# Minibinder designs against ribosomal protein uL11

The target was large ribosomal subunit protein uL11 from Brachyspira hyodysenteriae.

Target sequence: MAKKVVGIVKVRIPGGEATPAPPLGPALGQKQIQIAAFVKDFNAKTSKMKGQLLNTYITVYEDKTYTFVTKGTSTSTLIKKKLGIEKGSGEPNKTKVATINQKQLEEIAQEKMAYMSANDIEAAKKIVAGTARAMGIKVE

Starting binder sequence: SREDLFVELLPLQMSWLFDNKGDDPEDDGIKYLDEFVEAAHKAEGFSKEELEEFKEWYKERVQ

Folding the sequences together gives this model.
């Protein structure tokens, strides 16, 4: 069941090196988010990306919880790699060019969870499935 | 519910933006909203009606 979204914040955060100092802390504080918890969660999830400035979208919910998605390895690249498609579809037509099953979705979703605050594998699988459909891939 | 649909669409939009538009320092979620909606519709995962509702819902929440 989805929580009600009350705000969406775009910030740029150095991977593994988020701090509660300005500009991040005040931006999150205005949304009543626990800044220290976010910093800990973000740094844990992005520890391998030090040296990169990561565009991050933070979704703020009515109950003051949050999720985030940060730039990392693109979902389309992970799908291509999993399915062995070296060339992207330049023609997302009605005829599907490949098929992805639930096991493959789960494997890609687990890798993507490293760039997301979500711990719900089913939510992550929905994201991967949506991207696959946009690429012209049939989802079973 | 409609809120469940919109919450599902958010990470799809964000991933699509990262894959297709790179690092845009402006709020590219608004700038490319129509283009995302068309891409999502062509992928046959979402109806045009649902996507038009998402556009208005999203605009109300992004600053």
């Amino acid at each position: 069941m989805a929580k009600k979204v009350v705000g969406i914040v775009k910030v740029r955060i150095p991977g593994g090196e988020a701090t509660p100092a300005p500009p991040l802390g005040p931006a999150l504080g205005q949304k009543q988010i626990q800044i220290a918890a976010f910093v800990k969660d973000f740094n844990a999830k992005t520890s391998k990306m030090k040296g990169q400035l990561l565009n991050t979208y933070i979704t703020v919910y009515e109950d003051k919880t949050y999720t985030f998605v940060t730039k990392g390895t693109s979902t389309s690249t992970l799908i291509k790699k999993k399915l062995g498609i070296e060339k992207g579809s330049g023609e997302p037509n009605k005829t599907k060019v490949a098929t992805i099953n639930q096991k493959q979705l789960e494997e890609i979703a687990q890798e993507k969870m490293a760039y997301m605050s979500a711990n719900d594998i089913e939510a992550a699988k929905k994201i991967v499935a949506g991207t696959a459909r946009a690429m012209g891939i049939k989802v079973e | 519910s409609r809120e469940d649909l919109f919450v599902e669409l958010l990470p799809l939009q964000m991933s699509w933006l990262f894959d297709n538009k790179g690092d845009d320092p402006e709020d590219d979620g608004i700038k490319y909203l129509d283009e995302f909606v068309e891409a999502a519709h062509k992928a046959e995962g979402f109806s045009k009606e649902e996507l038009e509702e998402f556009k208005e819902w999203y605009k109300e929440r992004v600053q």

All structures and binding outcomes here were computed, and none came from an assay.

## Helix 1 and the adjoining loop

The binder variant with S15G, G22R and D23N was predicted to underperform the starting design, which remained the reference (the best design so far). Position 15 lay in helix 1, and positions 22 and 23 in the following loop. Neither binder could be placed reliably on the target, so contacts did not explain the difference.

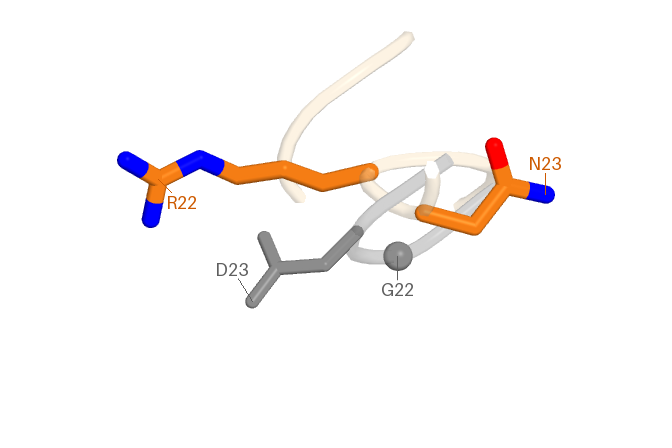
D23N and G22R, with the old binder laid onto the new pose, old side chains gray and new ones orange; target residues, blue elsewhere, are too distant to draw. These views use one predicted model apiece and draw its polar contacts as dashes; the description keeps to bonds found in a majority of the models.

The next design carried L12A, S15W, P25E and E44Y. Its predicted affinity was raised, and it became the reference, now with a well-defined pose. In helix 1, W15 lay against target K112, M116, A124 and I127, and A12 also met I127. Helix 2's Y44 rested on target I127 and G130, while loop residue E25 formed a salt bridge with target R12. Covering a largely nonpolar patch with aromatic rings plausibly helped, though no mutation was tested alone.

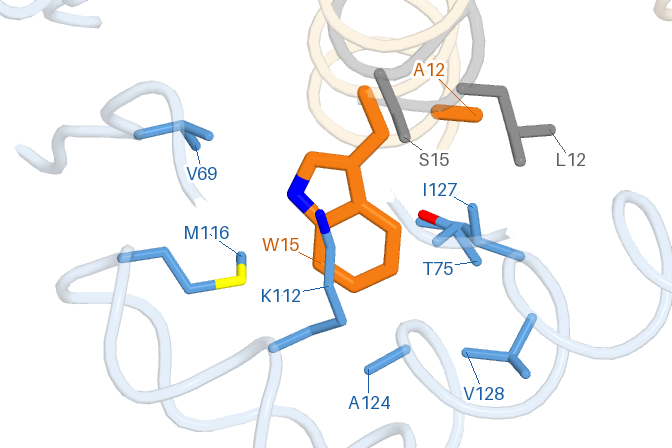
S15W and L12A, with target K112, M116, A124 and I127.

## Contacts along the target's strands

For D4Q, L10G and Y58W, modelling gave greatly impaired binding and no dependable pose. In the reference, L10 of helix 1 and Y58 of helix 3 both pressed on target I8, while D4 only grazed target M1. Glycine removes that packing at position 10 and tends to destabilize helices, and tryptophan may have been too bulky.

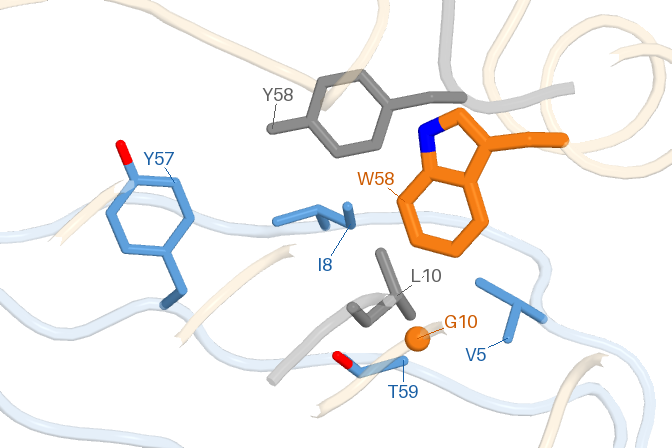
Y58W and L10G, with target V5, I8, Y57 and T59.

With E3Q, P11K and M14Q, all in helix 1, predicted binding deteriorated versus the reference. Binder Q3 hydrogen-bonded to the backbone of target K3, replacing contacts with target K4 and V5. Binder K11 only brushed target I127, and Q14 kept target Y57 but lost V69. Binder R61 also stopped packing against target I8. These small losses may have added up.

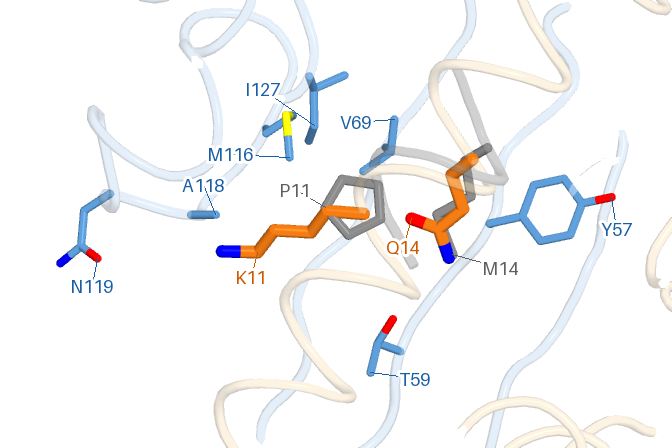
M14Q and P11K, with target Y57, V69, M116 and I127.

When D4E, F18N, D19N and D27A were combined, computed binding worsened sharply and the pose became uncertain. In helix 1, F18 had nestled among target N55, Y57, V69, T70 and K71, and D19 had hydrogen-bonded to target T75. Loop residue D27 had made a backbone hydrogen bond to target K10. A small, polar asparagine probably could not fill the ring's place, although the other mutations may have contributed.

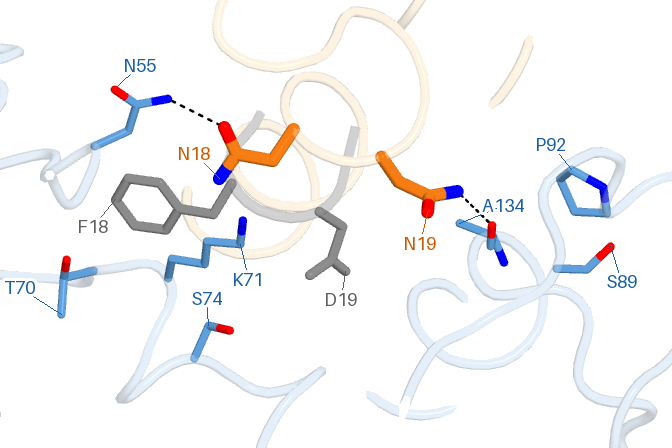
F18N and D19N, with target N55, T70, K71 and S74.

M14I with D28Y was predicted to roughly preserve affinity, and the reference was kept. Binder I14 met target Y57 and V69, as methionine had. In the loop, D28 had only skimmed target Y57, whereas Y28 lay against target V9, K10 and Y57 and hydrogen-bonded to the K10 backbone. The gains may have been offset as binder L17 left target Y57 and binder D27 lost its bond to target K10.

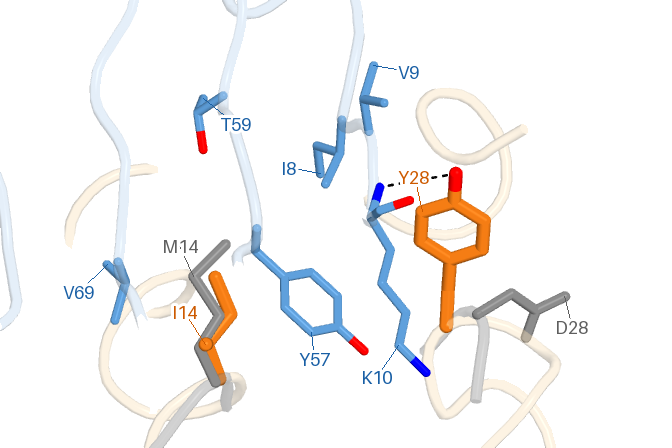
M14I and D28Y, with target V9, K10, Y57 and V69.

The F18I and D28K variant was predicted to underperform the reference by a wide margin, with no reliable pose. Branched isoleucine may have been a poor substitute for the flat ring between target N55 and K71. Lysine at position 28 would also have brought positive charge near target K10.

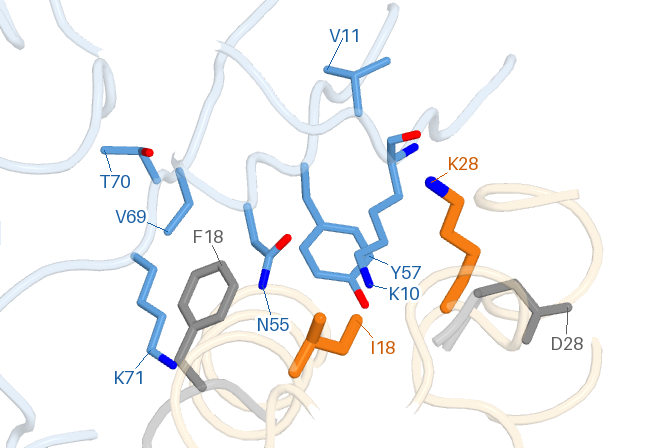
F18I and D28K laid onto the earlier design's pose, with target K10, N55, Y57 and K71.

Another design paired E8K with M14H in helix 1. Its modelled affinity was neither clearly raised nor lowered, so the reference stood. Position 8 exchanged a faint contact with target K126 for one with target D120. Binder H14 held target Y57 without V69, and binder L10 gained target T59. Reaching V69 from position 14 therefore seemed dispensable.

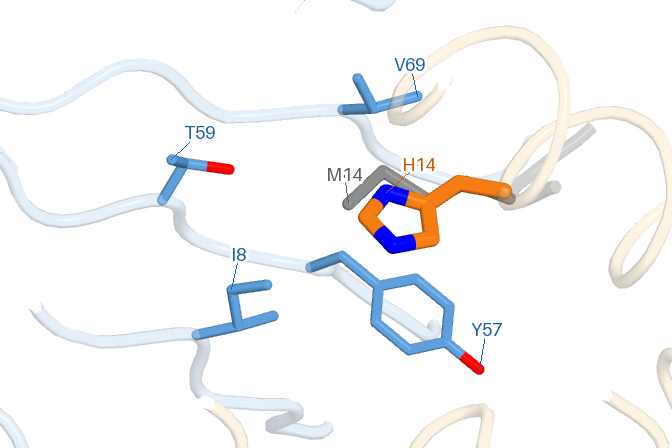
M14H, with target I8, Y57, T59 and V69.

Modelling of E3R, A12S, G22E and Y58F gave severely impaired binding and an unresolved pose. Binder E3 had lain against target K4, where arginine could be repelled. Serine added polarity beside target I127, and phenylalanine removed the hydroxyl from a ring touching target I8. Binder G22 had made little contact. These effects could not be separated.

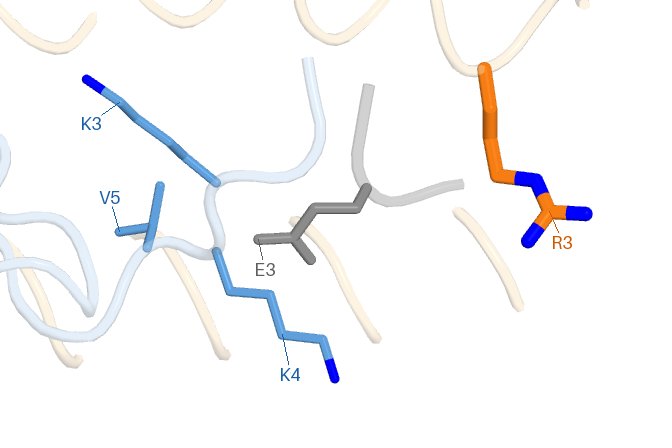
E3R laid onto the earlier design's pose, with target K3, K4 and V5.

With D27P and R61L, predicted binding deteriorated steeply and no pose was trustworthy. In helix 3, R61 had contacted target V5 and I8 and hydrogen-bonded to both backbones. Leucine has no side-chain donor for the bond to V5, and proline may have distorted the binder loop beside target K10.

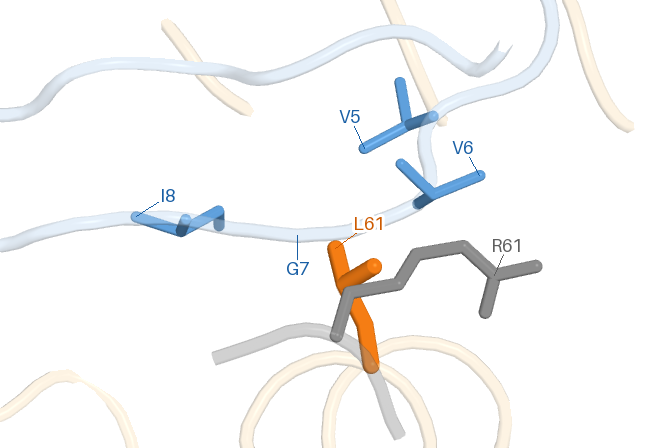
R61L, with target V5, V6, G7 and I8.

## The polar rim and neighbouring packing sites

When D19N and E25N were combined, computed binding worsened and the placement became unreliable. Binder D19 had hydrogen-bonded to both the backbone and side chain of target T75, and E25 had paired with target R12. Neutral asparagine is a weaker acceptor and cannot form a salt bridge, so either mutation could have been responsible.

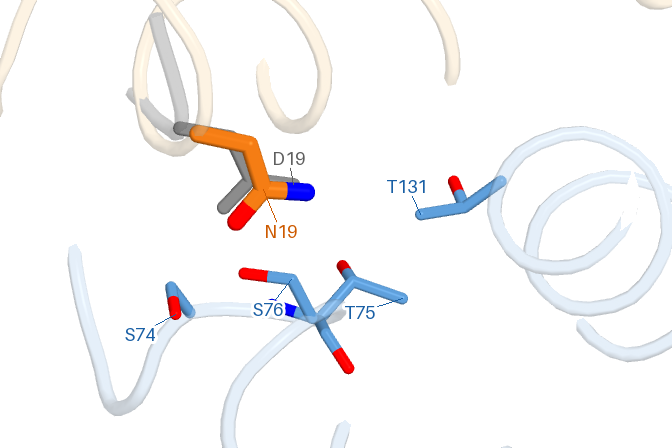
D19N laid onto the earlier design's pose, with target S74, T75, S76 and T131.

L10R with E25N was predicted to reduce affinity greatly, leaving no clear pose. Besides removing the charge that paired with target R12, it put a charged side chain against nonpolar target I8. Together with the design containing L10G, this suggested a preference for hydrophobic packing at position 10.

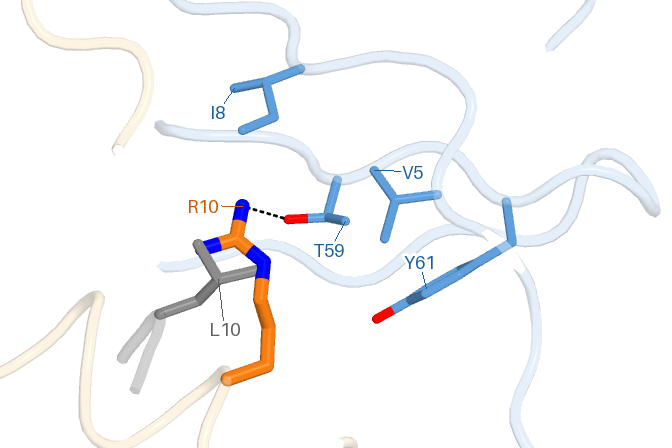
L10R, with target V5, I8, T59 and Y61.

The D4N, V7L, F18S and R61I variant fell far below the reference in predicted binding and could not be placed with confidence. Binder D4 and V7 had made only glancing contacts. The likelier causes were the loss of the F18 ring against the target's strands and of the R61 side-chain bond to target V5.

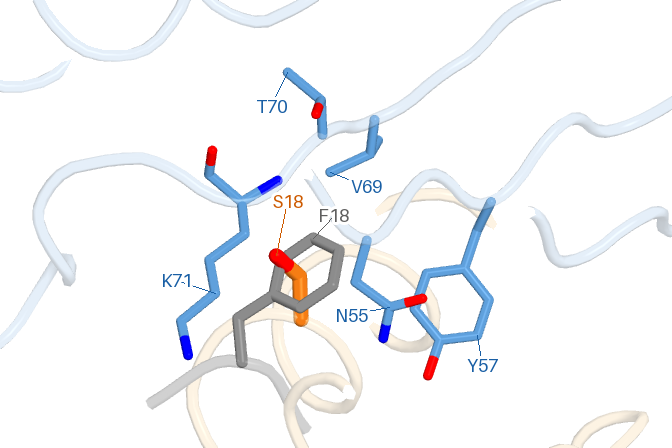
F18S, with target N55, Y57, V69, T70 and K71.

## The target's helical face and adjacent strands

The next design combined D19T, D27I and Y44H. Its expected affinity was greatly lowered, and its pose was uncertain. Threonine removed the carboxylate at target T75, isoleucine altered the loop beside target K10, and histidine offered target I127 and G130 a smaller, more polar ring. Any of these could have mattered.

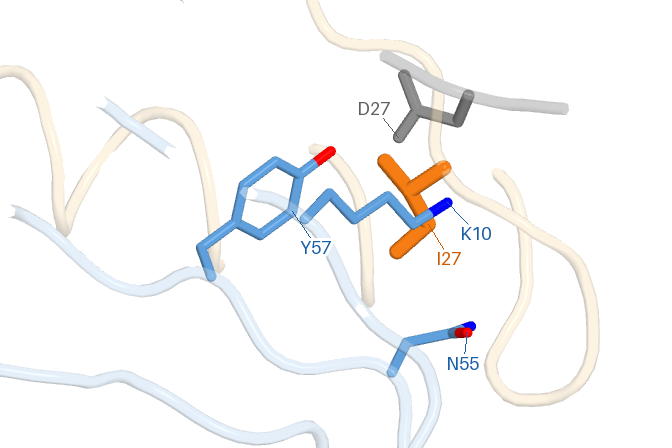
D27I laid onto the earlier design's pose, with target K10, N55 and Y57.

For P11I, M14I and A39V, modelling gave greatly improved binding, and this design became the reference. Binder I11 packed against target M116 and I127, which proline had scarcely reached, and I14 retained target Y57 and V69. In helix 2, V39 brushed target A134, A43 shifted from target G130 to R133 and A134, and Y44 gained a hydrogen bond to target T131. Replacing proline may have both steadied helix 1 and filled out the nonpolar patch, but its contribution was not isolated.

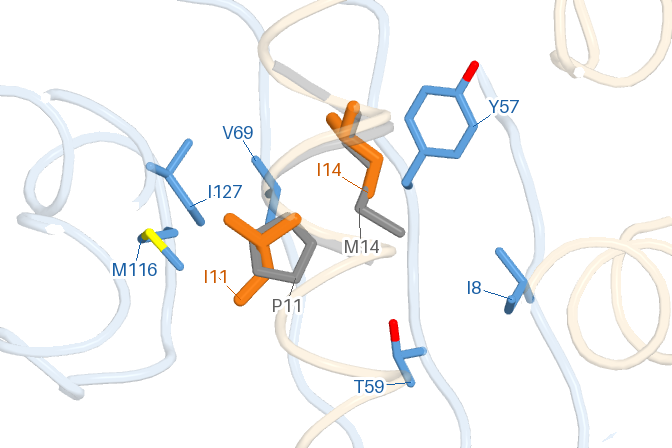
M14I and P11I, with target Y57, V69, M116 and I127.

With S1D, E3M, D27L and R61P, predicted binding deteriorated sharply versus the new reference, and the pose was unresolved. Binder S1 had hardly touched the target, but E3 and R61 had both bonded to the backbone of target V5, and D27 to target K10. Methionine and proline could not supply the bonds to V5, and proline probably disturbed helix 3.

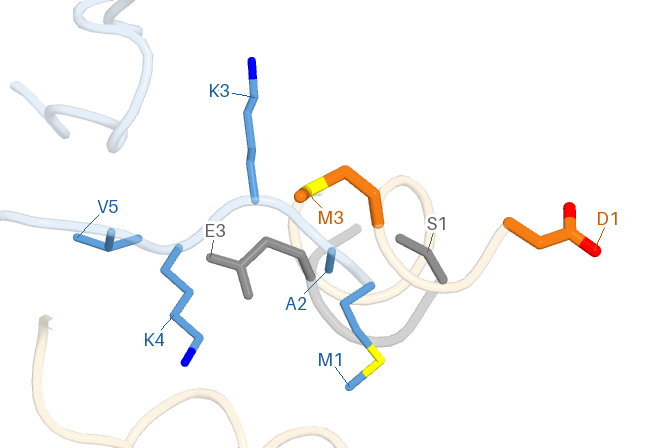
E3M and S1D, with target M1 through V5.

When E8D and F18Y were combined, computed binding worsened greatly, although both mutations were conservative. In this reference, binder E8 had formed a salt bridge with target K126; the shorter D8 lost it and sat near the like-charged target D120. Binder Y18 gained a hydrogen bond to the backbone of target N55 but lost target Y57, and binder D24 lost its backbone bond to target K10. Charge repulsion and a displaced ring were both plausible causes.

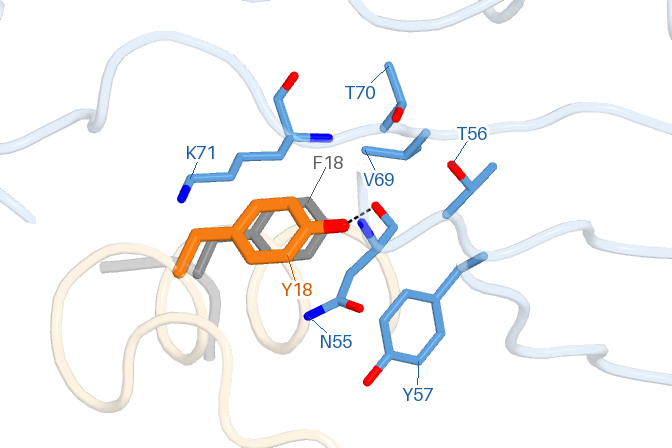
F18Y, with target N55, Y57, T70 and K71.

## Around the binder loop

A further design carried F18A, D24S, D28E and A43G. Its predicted affinity was greatly lowered, with no dependable pose. Alanine removed the ring that lay on target N55, Y57, T70 and K71, and glycine removed the methyl group against target R133 and A134. Lost packing was a likely cause, though the loop mutations near target K10 and Y57 may have added to it.

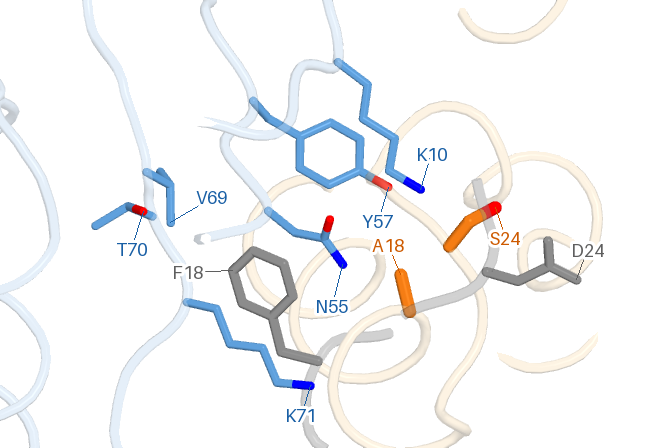
F18A and D24S laid onto the earlier design's pose, with target K10, N55, Y57 and K71.

Modelling of Q13F and D28Y gave improved binding, and both were kept. Position 13 in helix 1 had no stable target contact before or after. Binder Y28 lay against target V9 and K10 and hydrogen-bonded to the K10 backbone, while binder D27 lost its bond there. Binder V62 gained packing on target I8 as Q63 lost a backbone bond to it. The tyrosine contacts may have helped, but D28Y had brought no gain in the earlier pairing with M14I, so the changed background or an indirect effect of F13 could also have mattered.

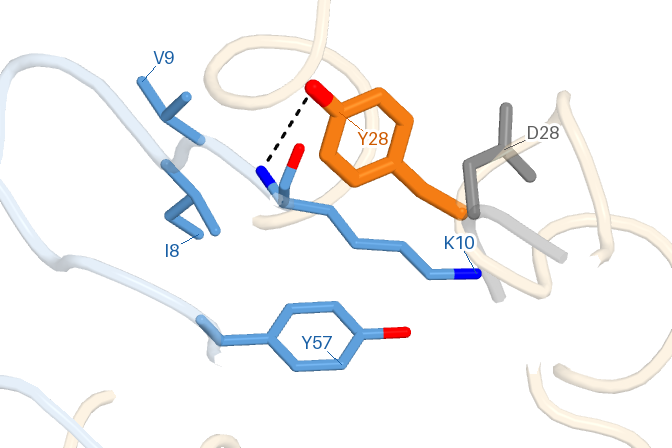
D28Y, with target I8, V9, K10 and Y57.

## The whole interface

That design was the best overall, with a confidently modelled interface and far better predicted binding than the start. It carried P11I, L12A, Q13F, M14I, S15W, P25E, D28Y, A39V and E44Y.

Final binder sequence: SREDLFVELLIAFIWWLFDNKGDDEEDYGIKYLDEFVEVAHKAYGFSKEELEEFKEWYKERVQ

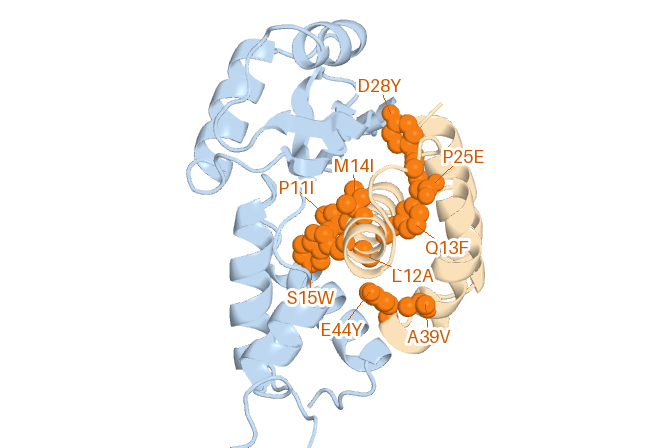
The final complex, with the target pale blue, the binder pale orange and side chains that differ from the start as orange spheres.

Because mutations came in groups, preferences at single positions were inferred. On the target's helical face, the predictions favored nonpolar cover for M116 and I127, supplied by binder I11, a small A12 and the aromatic W15 and Y44, with A43 against target R133 and A134. Along the strands, they favored phenylalanine at binder position 18 and hydrophobic packing around target I8 from binder L10, W57, Y58 and V62. Position 14 tolerated methionine, isoleucine or histidine, and tyrosine at 28 fitted beside target V9 and K10.

At the rim, the favored design set acidic residues against basic or hydrogen-bonding partners: binder E3, E8, D19, D23 and D24 met target K4, K126, T75, K71 and R12, respectively. Binder E25 ended up making a backbone bond to target K10, and binder R61 held the backbone of target V5 and I8.

The predictions disfavored every design that replaced binder F18, even with tyrosine, and every one that replaced E3, L10, D19, D27, Y58 or R61. They also suggested avoiding proline within the contacting helices and charged side chains against the target's nonpolar patches.